# Reviewing edits to a minibinder for a FAS1 domain protein

The target is a FAS1 domain-containing protein from Nocardioides. Its site is a mostly helical surface bordered by loops, where nonpolar side chains lie among charged ones.

Target sequence: MLKRHLAGPVAGALVAAALATAPIAPANAQRAAGTDSLAALLAADGQKLDKNWKDFDIIEAAVLTVAGAKPETPLLALTNGKKRLTAFAPTDAAFRKLVADLTGTAPKSEKATVDAILATYDVDTIESVLLYHVVAGATLNSTKVVAAAKKKQKITMANGATIRVKLKKGKVVLVDKDRNDRDARAIPKLLDLNKGNRQIGHGIDRVLRPLDL

The starting design is a helical minibinder of 74 residues: DLELELMRKFAQLVLEEMKKTSSDSDISEYIALYFAFVEAMLQAKNDEEAEKIYETGVKALEEMVEALKEKEKQ

Modelled complex:
Amino acid sequence: MLKRHLAGPVAGALVAAALATAPIAPANAQRAAGTDSLAALLAADGQKLDKNWKDFDIIEAAVLTVAGAKPETPLLALTNGKKRLTAFAPTDAAFRKLVADLTGTAPKSEKATVDAILATYDVDTIESVLLYHVVAGATLNSTKVVAAAKKKQKITMANGATIRVKLKKGKVVLVDKDRNDRDARAIPKLLDLNKGNRQIGHGIDRVLRPLDL
Amino acid sequence: DLELELMRKFAQLVLEEMKKTSSDSDISEYIALYFAFVEAMLQAKNDEEAEKIYETGVKALEEMVEALKEKEKQ
Repeated sequence: MLKRHLAGPVAGALVAAALATAPIAPANAQRAAGTDSLAALLAADGQKLDKNWKDFDIIEAAVLTVAGAKPETPLLALTNGKKRLTAFAPTDAAFRKLVADLTGTAPKSEKATVDAILATYDVDTIESVLLYHVVAGATLNSTKVVAAAKKKQKITMANGATIRVKLKKGKVVLVDKDRNDRDARAIPKLLDLNKGNRQIGHGIDRVLRPLDL
Repeated sequence: DLELELMRKFAQLVLEEMKKTSSDSDISEYIALYFAFVEAMLQAKNDEEAEKIYETGVKALEEMVEALKEKEKQ
């Protein structure tokens, strides 16, 4: 299903028009090279028609939900391109698999998936899970992640917990300390999202679970 | 502080509109608008600019709601 192919041009046109009338023109989003936020990439998705970004609607909805309840959340660092950050972002499919594992039934839509997450977890838990996917203060492009994986290094995540990275058949695997049979794998096609900037994203095929789940 | 409060208010407005639709594509549009709003708010240099960005964001959300309703009629 190509559920975002028509929405992208419409969203882009509406957003551009709104920002063009603001006192701070959208041209300010063309700040110095290397400071485009990961959130700015997500906002530009409909204008670029990059189908890979449409696969991240559920994590975006989760961030929005936390921000609406907790405006001081560290997750909003994703909107500040001056801050170094690496996100291991689960795809919409990864979230659907999480919900299917938890409830026994695979949701049929992104909305159903979001609704199930919100019915299962409170906002603080959602925030902690999302922060477990973020490395604050570091820009880990795919080359650096592969190097860390060759050494089976632990990485401290923004929620304070760790993951270990390793290689398996040439692919980067992210190991949750508490869930050794549900390793997440980086998706090669979705590596180095926002390349060239202080904030980098890597798509992963499973949701990482912290201890508090 | 004003920027943070206005960002919270706008997030709540967007979330309310997202609850009203069952369309995944509409949800994608609302998410894109939210992050574009936050990016603009990060550029605000003072409370006056933050308030103007918020007013612009609210107007953009209203226009998006109308545009998406017209799309559903087609």

Every structure here is a model, and every change in binding comes from prediction, not experiment. Each mutant is built on and compared with the working design, meaning the best one so far. Edits always refer to the binder.

## I31V/L33M/A36N/K71L

With I31V/L33M/A36N/K71L, the binder is predicted to bind far worse. Its Ile31, in the second helix, rests against the target's Asp57, Glu60 and Ala61, and the shorter valine no longer reaches Asp57. The new Met33 meets target Val15, while positions 36 and 71 make little or no contact. Poorer filling at 31 may contribute, though the edits cannot be separated.

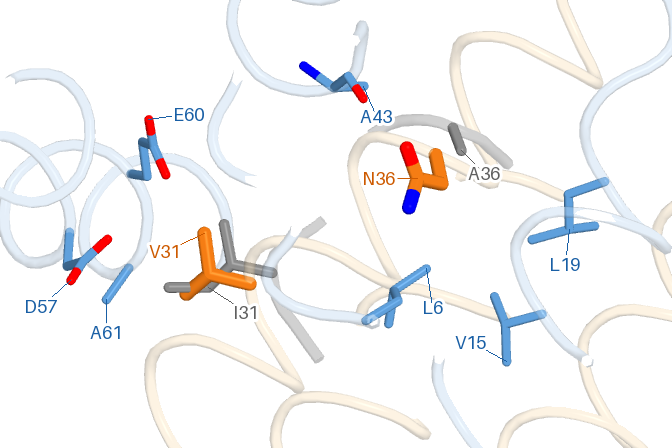
I31V and A36N near target Ala43, Asp57, Glu60 and Ala61, with old side chains gray, new ones orange and target residues blue. In every panel, a dashed line is a polar contact in that particular model; the text counts only contacts that most of the models share.

## I31F

I31F is predicted to bind worse. The ring trades the target's Asp57 and Ala61 for its Leu42, Ala43 and Val63, keeping Glu60. As the binder shifts, its Phe35 leaves target Glu60 and its Leu42 leaves target Thr79. The extra bulk seems to disturb packing farther along the helix.

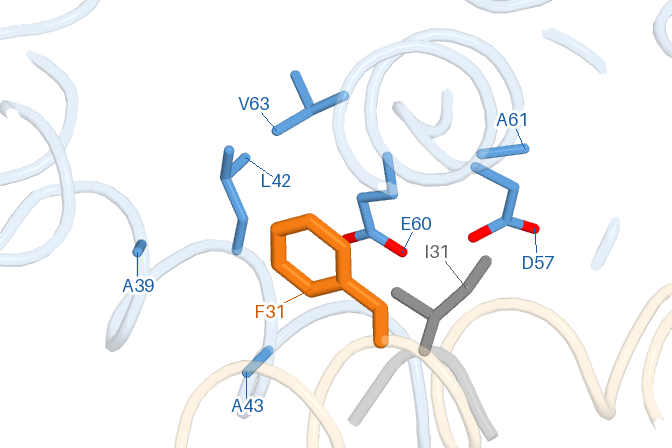
I31F among target Leu42, Ala43, Asp57, Glu60, Ala61 and Val63.

## R8S

The R8S mutant is predicted to bind better and becomes the working design. Arg8, in the binder's first helix, lies against target Pro71. Serine keeps that contact and adds a hydrogen bond to the backbone of target Gly68. A short hydroxyl side chain probably suits this close approach better than a long, flexible one.

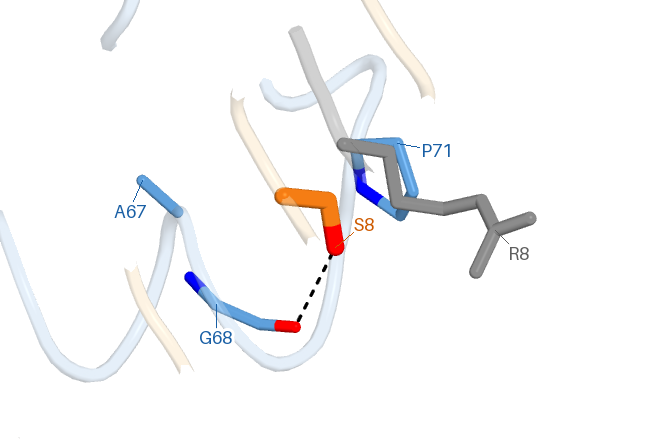
R8S beside target Ala67, Gly68 and Pro71.

## E29Q/Q43R

Predicted binding stays about the same with E29Q/Q43R, so the pair is not kept. Both positions are in the binder's second helix, and neither touches the target consistently before or after, which may explain why the added positive charge matters little.

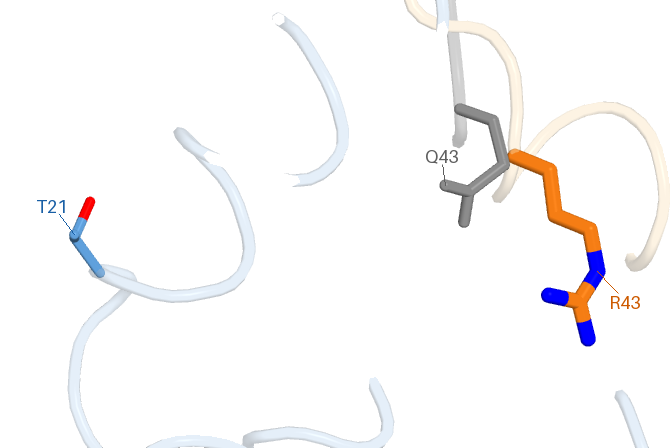
Q43R shown with target Thr21.

## S22W/I27Q

S22W/I27Q is predicted to bind far worse. Ser22, in the loop after the binder's first helix, only grazes target Lys111, whereas tryptophan lies across Glu110, Lys111 and Val114. Binder position 27 gives up its packing on Lys111, and the glutamine hydrogen-bonds to the backbone of target Asp57. The binder's Ile31 loses Asp57, and its Glu39 loses target Ser37 and Ala40. The new contacts apparently fail to repay those they displace.

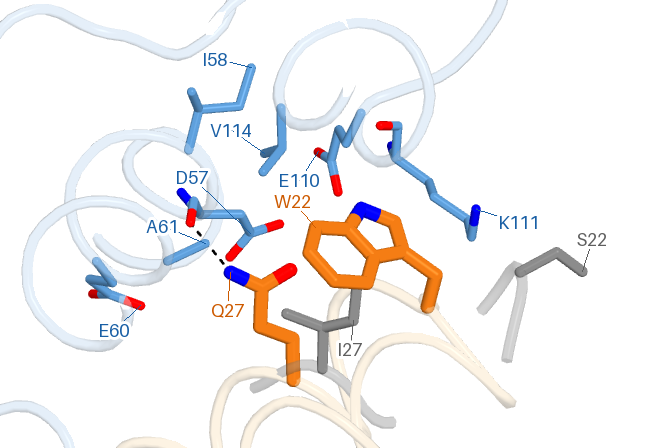
S22W and I27Q with target Asp57, Glu110, Lys111 and Val114.

## D24N/E29M

The D24N/E29M mutant is predicted to bind far worse. Asp24, at the start of the binder's second helix, hydrogen-bonds to the backbone of target Glu110 and Lys111, despite sharing Glu110's negative charge. Asparagine removes that repulsion but loses the bonds. Position 29 stays off the target, so the likelier cause is the missing carboxylate, a strong acceptor for backbone NH groups.

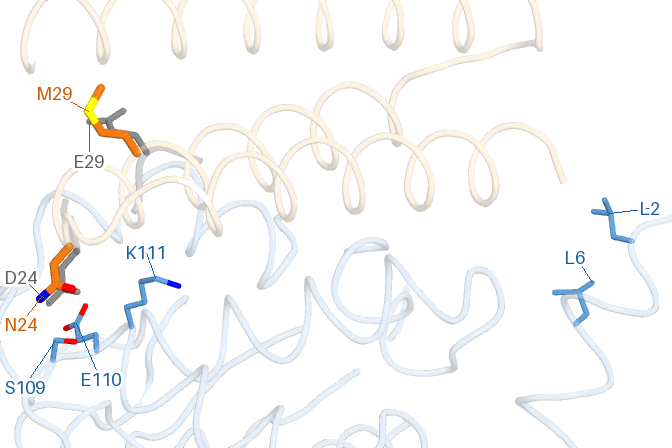
D24N and E29M, with target Ser109, Glu110 and Lys111.

## L42N

L42N leaves predicted binding about level and is not adopted here. Leucine, late in the binder's second helix, packs against target Thr79, while asparagine hydrogen-bonds to that residue's backbone. The exchange looks like an even trade.

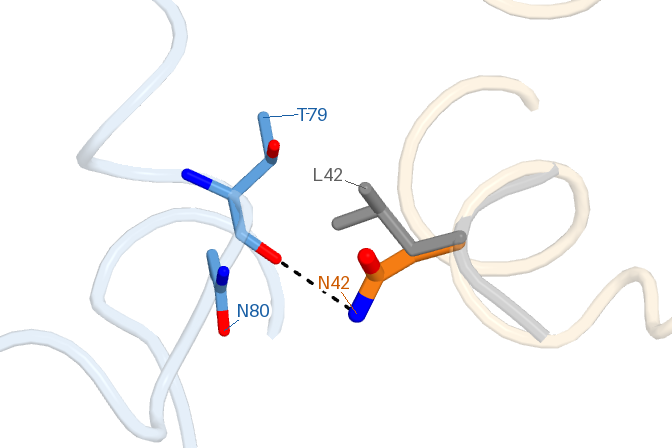
L42N at target Thr79 and Asn80, with the old binder laid onto the new pose.

## L4N/I27L/E39D/L42N

Together, L4N/I27L/E39D/L42N are predicted to bind better, and all pass into the working design. The binder's Asn4 settles on target Leu76, which leucine only brushed. Its Leu27 covers target Glu110 as well as Lys111, and the backbone of its Thr21 gains a hydrogen bond to Lys111. Binder Asp39 loses glutamate's bond to target Ser37, while Asn42 again bonds to target Thr79. L42N was neutral alone, so the gain probably needs some of the other edits.

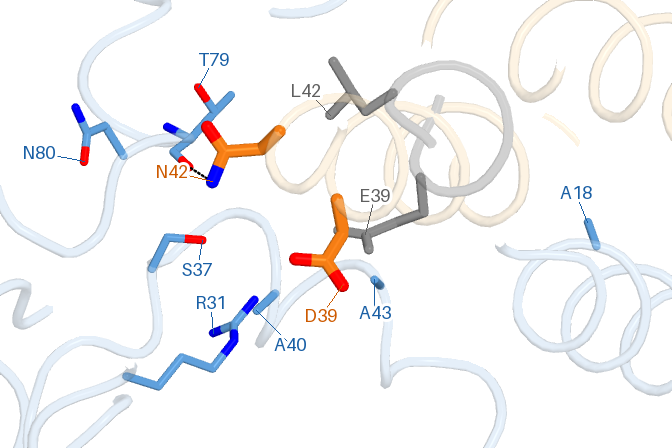
E39D and L42N with target Ser37, Ala40, Thr79 and Asn80.

## S28R

For S28R, the prediction is essentially unchanged binding, and serine stays. Ser28, in the binder's second helix, hydrogen-bonds to target Asp57, and arginine instead forms salt bridges with Asp57 and Glu110. The cost of desolvating and ordering a long charged side chain may cancel the attraction.

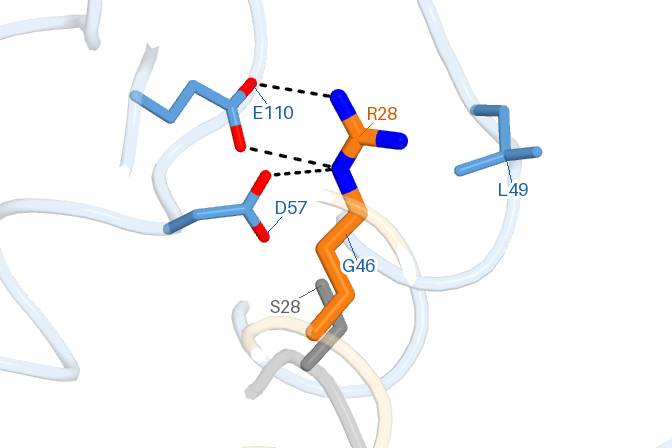
S28R with target Asp57 and Glu110.

## D1L/Q12E/Y34L/M64I

D1L/Q12E/Y34L/M64I is predicted to bind far worse. The model cannot place this mutant reliably, so its contacts are unknown. In the working design, Gln12 hydrogen-bonds to the backbone of target Gly68 and Tyr34 packs on target Leu64, while positions 1 and 64 do little at the interface. Glutamate lacks glutamine's hydrogen-bond donor and leucine lacks the ring, making both edits suspects.

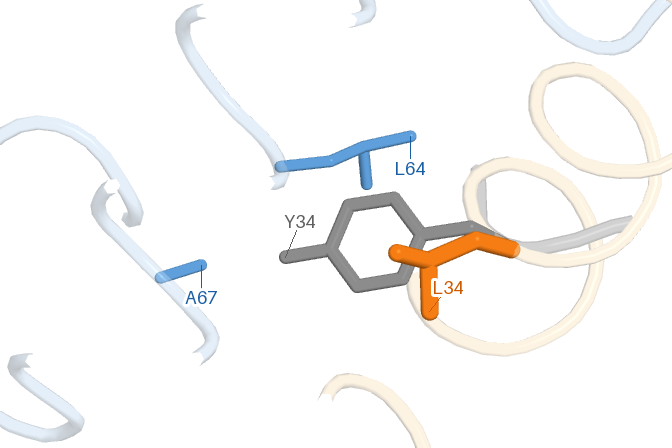
Y34L near target Leu64 and Ala67.

## S22T/I31G

S22T/I31G is predicted to bind far worse. Threonine at binder position 22 grazes target Lys111 just as serine does. Glycine at 31, however, abandons the packing on target Asp57, Glu60 and Ala61, keeping only a faint touch on Glu60. It also tends to destabilize helices, making I31G the likelier cause. Taken with valine and phenylalanine, this suggests that isoleucine is close to the ideal size.

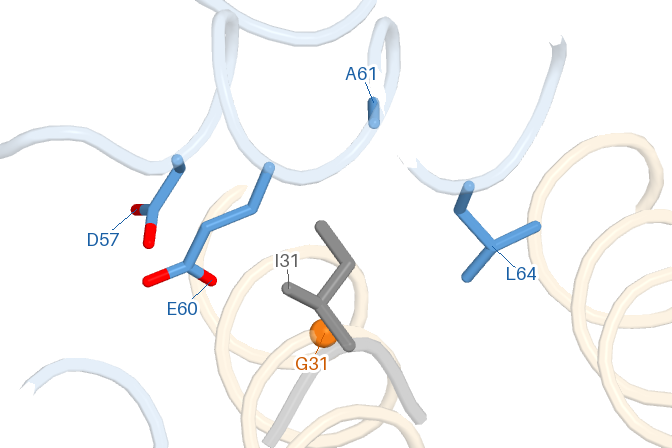
I31G facing target Asp57, Glu60, Ala61 and Leu64.

## M18R/A67V

With M18R/A67V, the binder is predicted to bind far worse. Met18, in its first helix, covers target Leu64. Arginine leaves that nonpolar contact for target Val114 and a salt bridge with Asp115, but comes near the positive Lys111. The binder's Thr21 and Leu27 both lose hold of Lys111. Its new Val67, in the third helix, touches target Leu6. The disruption around position 18 is the more plausible cause.

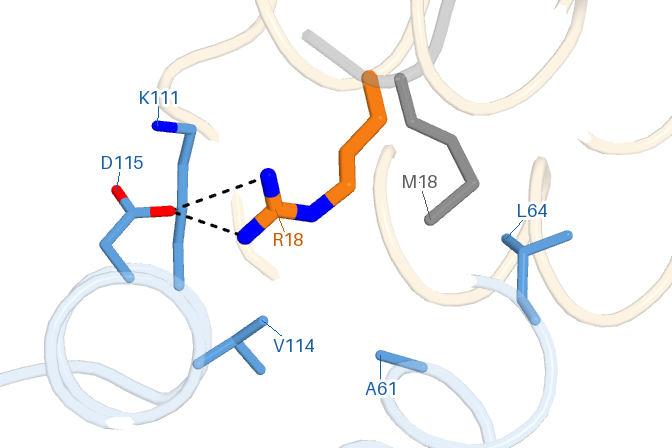
M18R with target Leu64, Lys111, Val114 and Asp115.

## A11I

A11I alone is predicted to bind far worse. Ala11, in the binder's first helix, lightly touches target Leu64, Ala67 and Gly68, and isoleucine packs against them all. Yet binder Ser8 loses its hydrogen bonds to the backbone of Ala67 and Gly68, along with its contact with target Pro71. The larger side chain probably wedges the helix away.

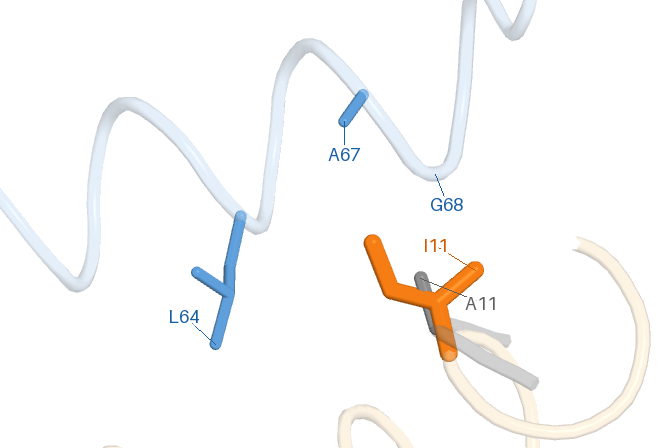
A11I against target Leu64, Ala67 and Gly68.

## S28D

The S28D mutant is predicted to bind about as well as the working design and is set aside. Aspartate drops serine's hydrogen bond and puts negative charge beside target Asp57 and Glu110. The contacts do not explain why this costs so little, but with arginine also neutral, position 28 appears tolerant of either charge.

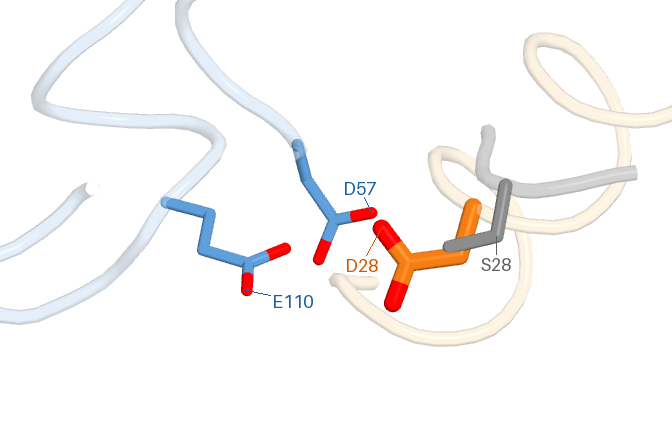
S28D beside target Asp57 and Glu110.

## M7I/Y34F

M7I/Y34F is predicted to bind better and takes over as the working design. The binder's Ile7 packs on target Leu76, which methionine scarcely reached, and its Phe34 keeps a ring on target Leu64 without the hydroxyl. Binder Ala11 settles onto target Ala67, while Phe35 gains target Ala43 and Thr79 and gives up target Leu42. Snugger nonpolar packing is a reasonable explanation, though neither edit is tested alone.

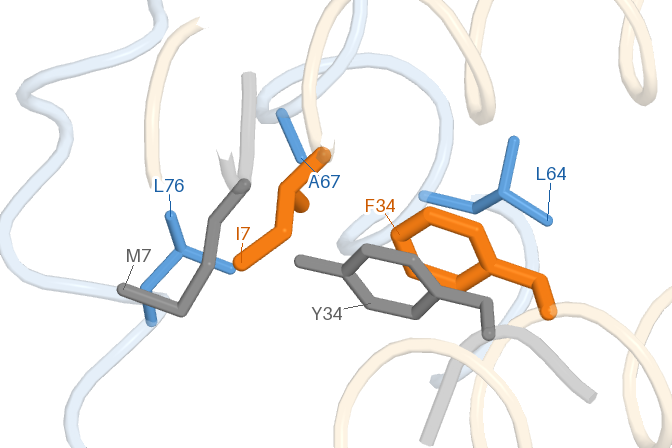
M7I and Y34F with target Leu64, Ala67 and Leu76.

## S28G/F35I/E63H/L68A

S28G/F35I/E63H/L68A is predicted to bind worse. The binder's Phe35 spans target Ala39, Ala43, Glu60, Val63 and Thr79, whereas isoleucine picks up Ala40 but misses Val63 and Thr79. Binder Asn42 also loses a hydrogen bond to Thr79, and Gly28 cannot make serine's bond to target Asp57. Binder positions 63 and 68 stay off the target. The lost ring may matter most, although glycine or the smaller Ala68 could also loosen the fold.

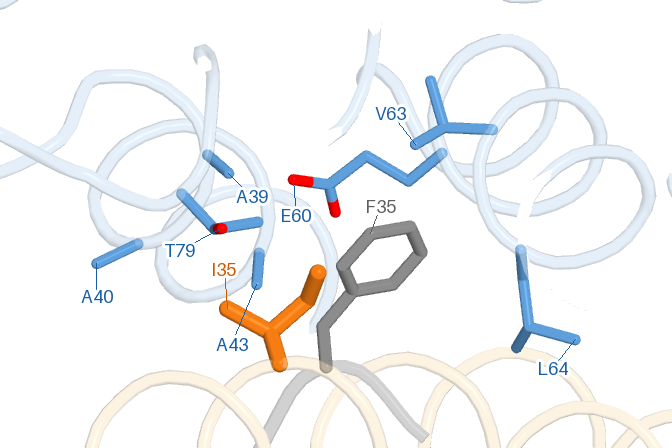
F35I among target Ala39, Ala40, Ala43, Glu60, Val63 and Thr79.

## F34I

F34I is predicted to bind far worse. Isoleucine still touches target Leu64, but the binder's first helix loses contacts: Ile7 with target Leu76, Ala11 with Ala67, and Met18 with Leu64. The ring at 34 seems to help seat that neighboring helix, which would also fit the result for the mutant containing Y34L.

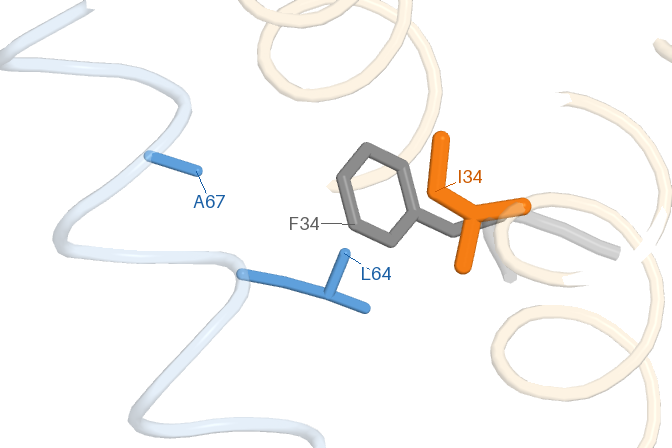
F34I next to target Leu64 and Ala67.

## The final design

The best design overall carries R8S, L4N/I27L/E39D/L42N and M7I/Y34F. It is predicted to bind far better than the starting design, and its interface is modelled with confidence.

Final sequence: DLENELISKFAQLVLEEMKKTSSDSDLSEYIALFFAFVDAMNQAKNDEEAEKIYETGVKALEEMVEALKEKEKQ

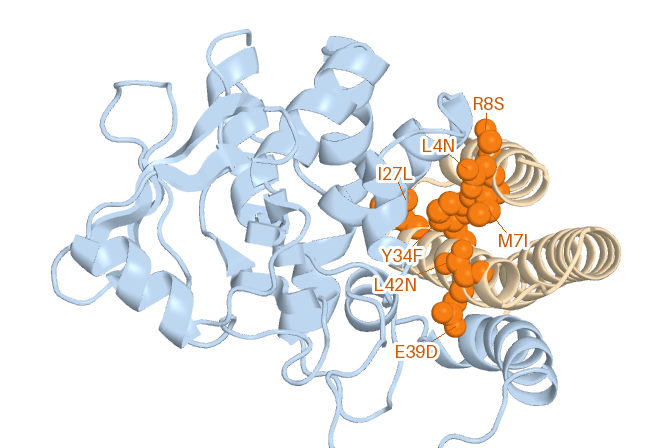
The final complex, with the target pale blue, the binder pale orange and side chains that differ from the start as orange spheres.

## What the target wants

The predictions favor a nonpolar core on the binder's first two helices. Its Leu15, Met18 and an aromatic ring at 34 cover target Leu64. Ile31 fits against target Asp57, Glu60 and Ala61, and Phe35 reaches from target Ala39 to Thr79. At the edges, binder Ile7 meets target Leu76, and binder Leu27 lies on target Glu110 and Lys111.

Around this core, they favor polar groups that bond to the target's backbone: Ser8 and Gln12 at the target's Ala67–Gly68 stretch, and Asp24 at its Glu110 and Lys111. Binder position 11 should stay small so that Ser8 can reach. Position 42 accepts leucine or asparagine, and charge changes at 28, 29 and 43 can leave predicted binding level.

The clearest things to avoid are bulk at binder position 11, a ring at 31 and isoleucine in place of the ring at 34. Evidence from combined edits also argues against shrinking 31 or 35, neutralizing Asp24, putting arginine at 18, or pairing a bulky 22 with a polar 27. On this target, a new contact or salt bridge is not expected to help when it displaces packing and backbone bonds already in place.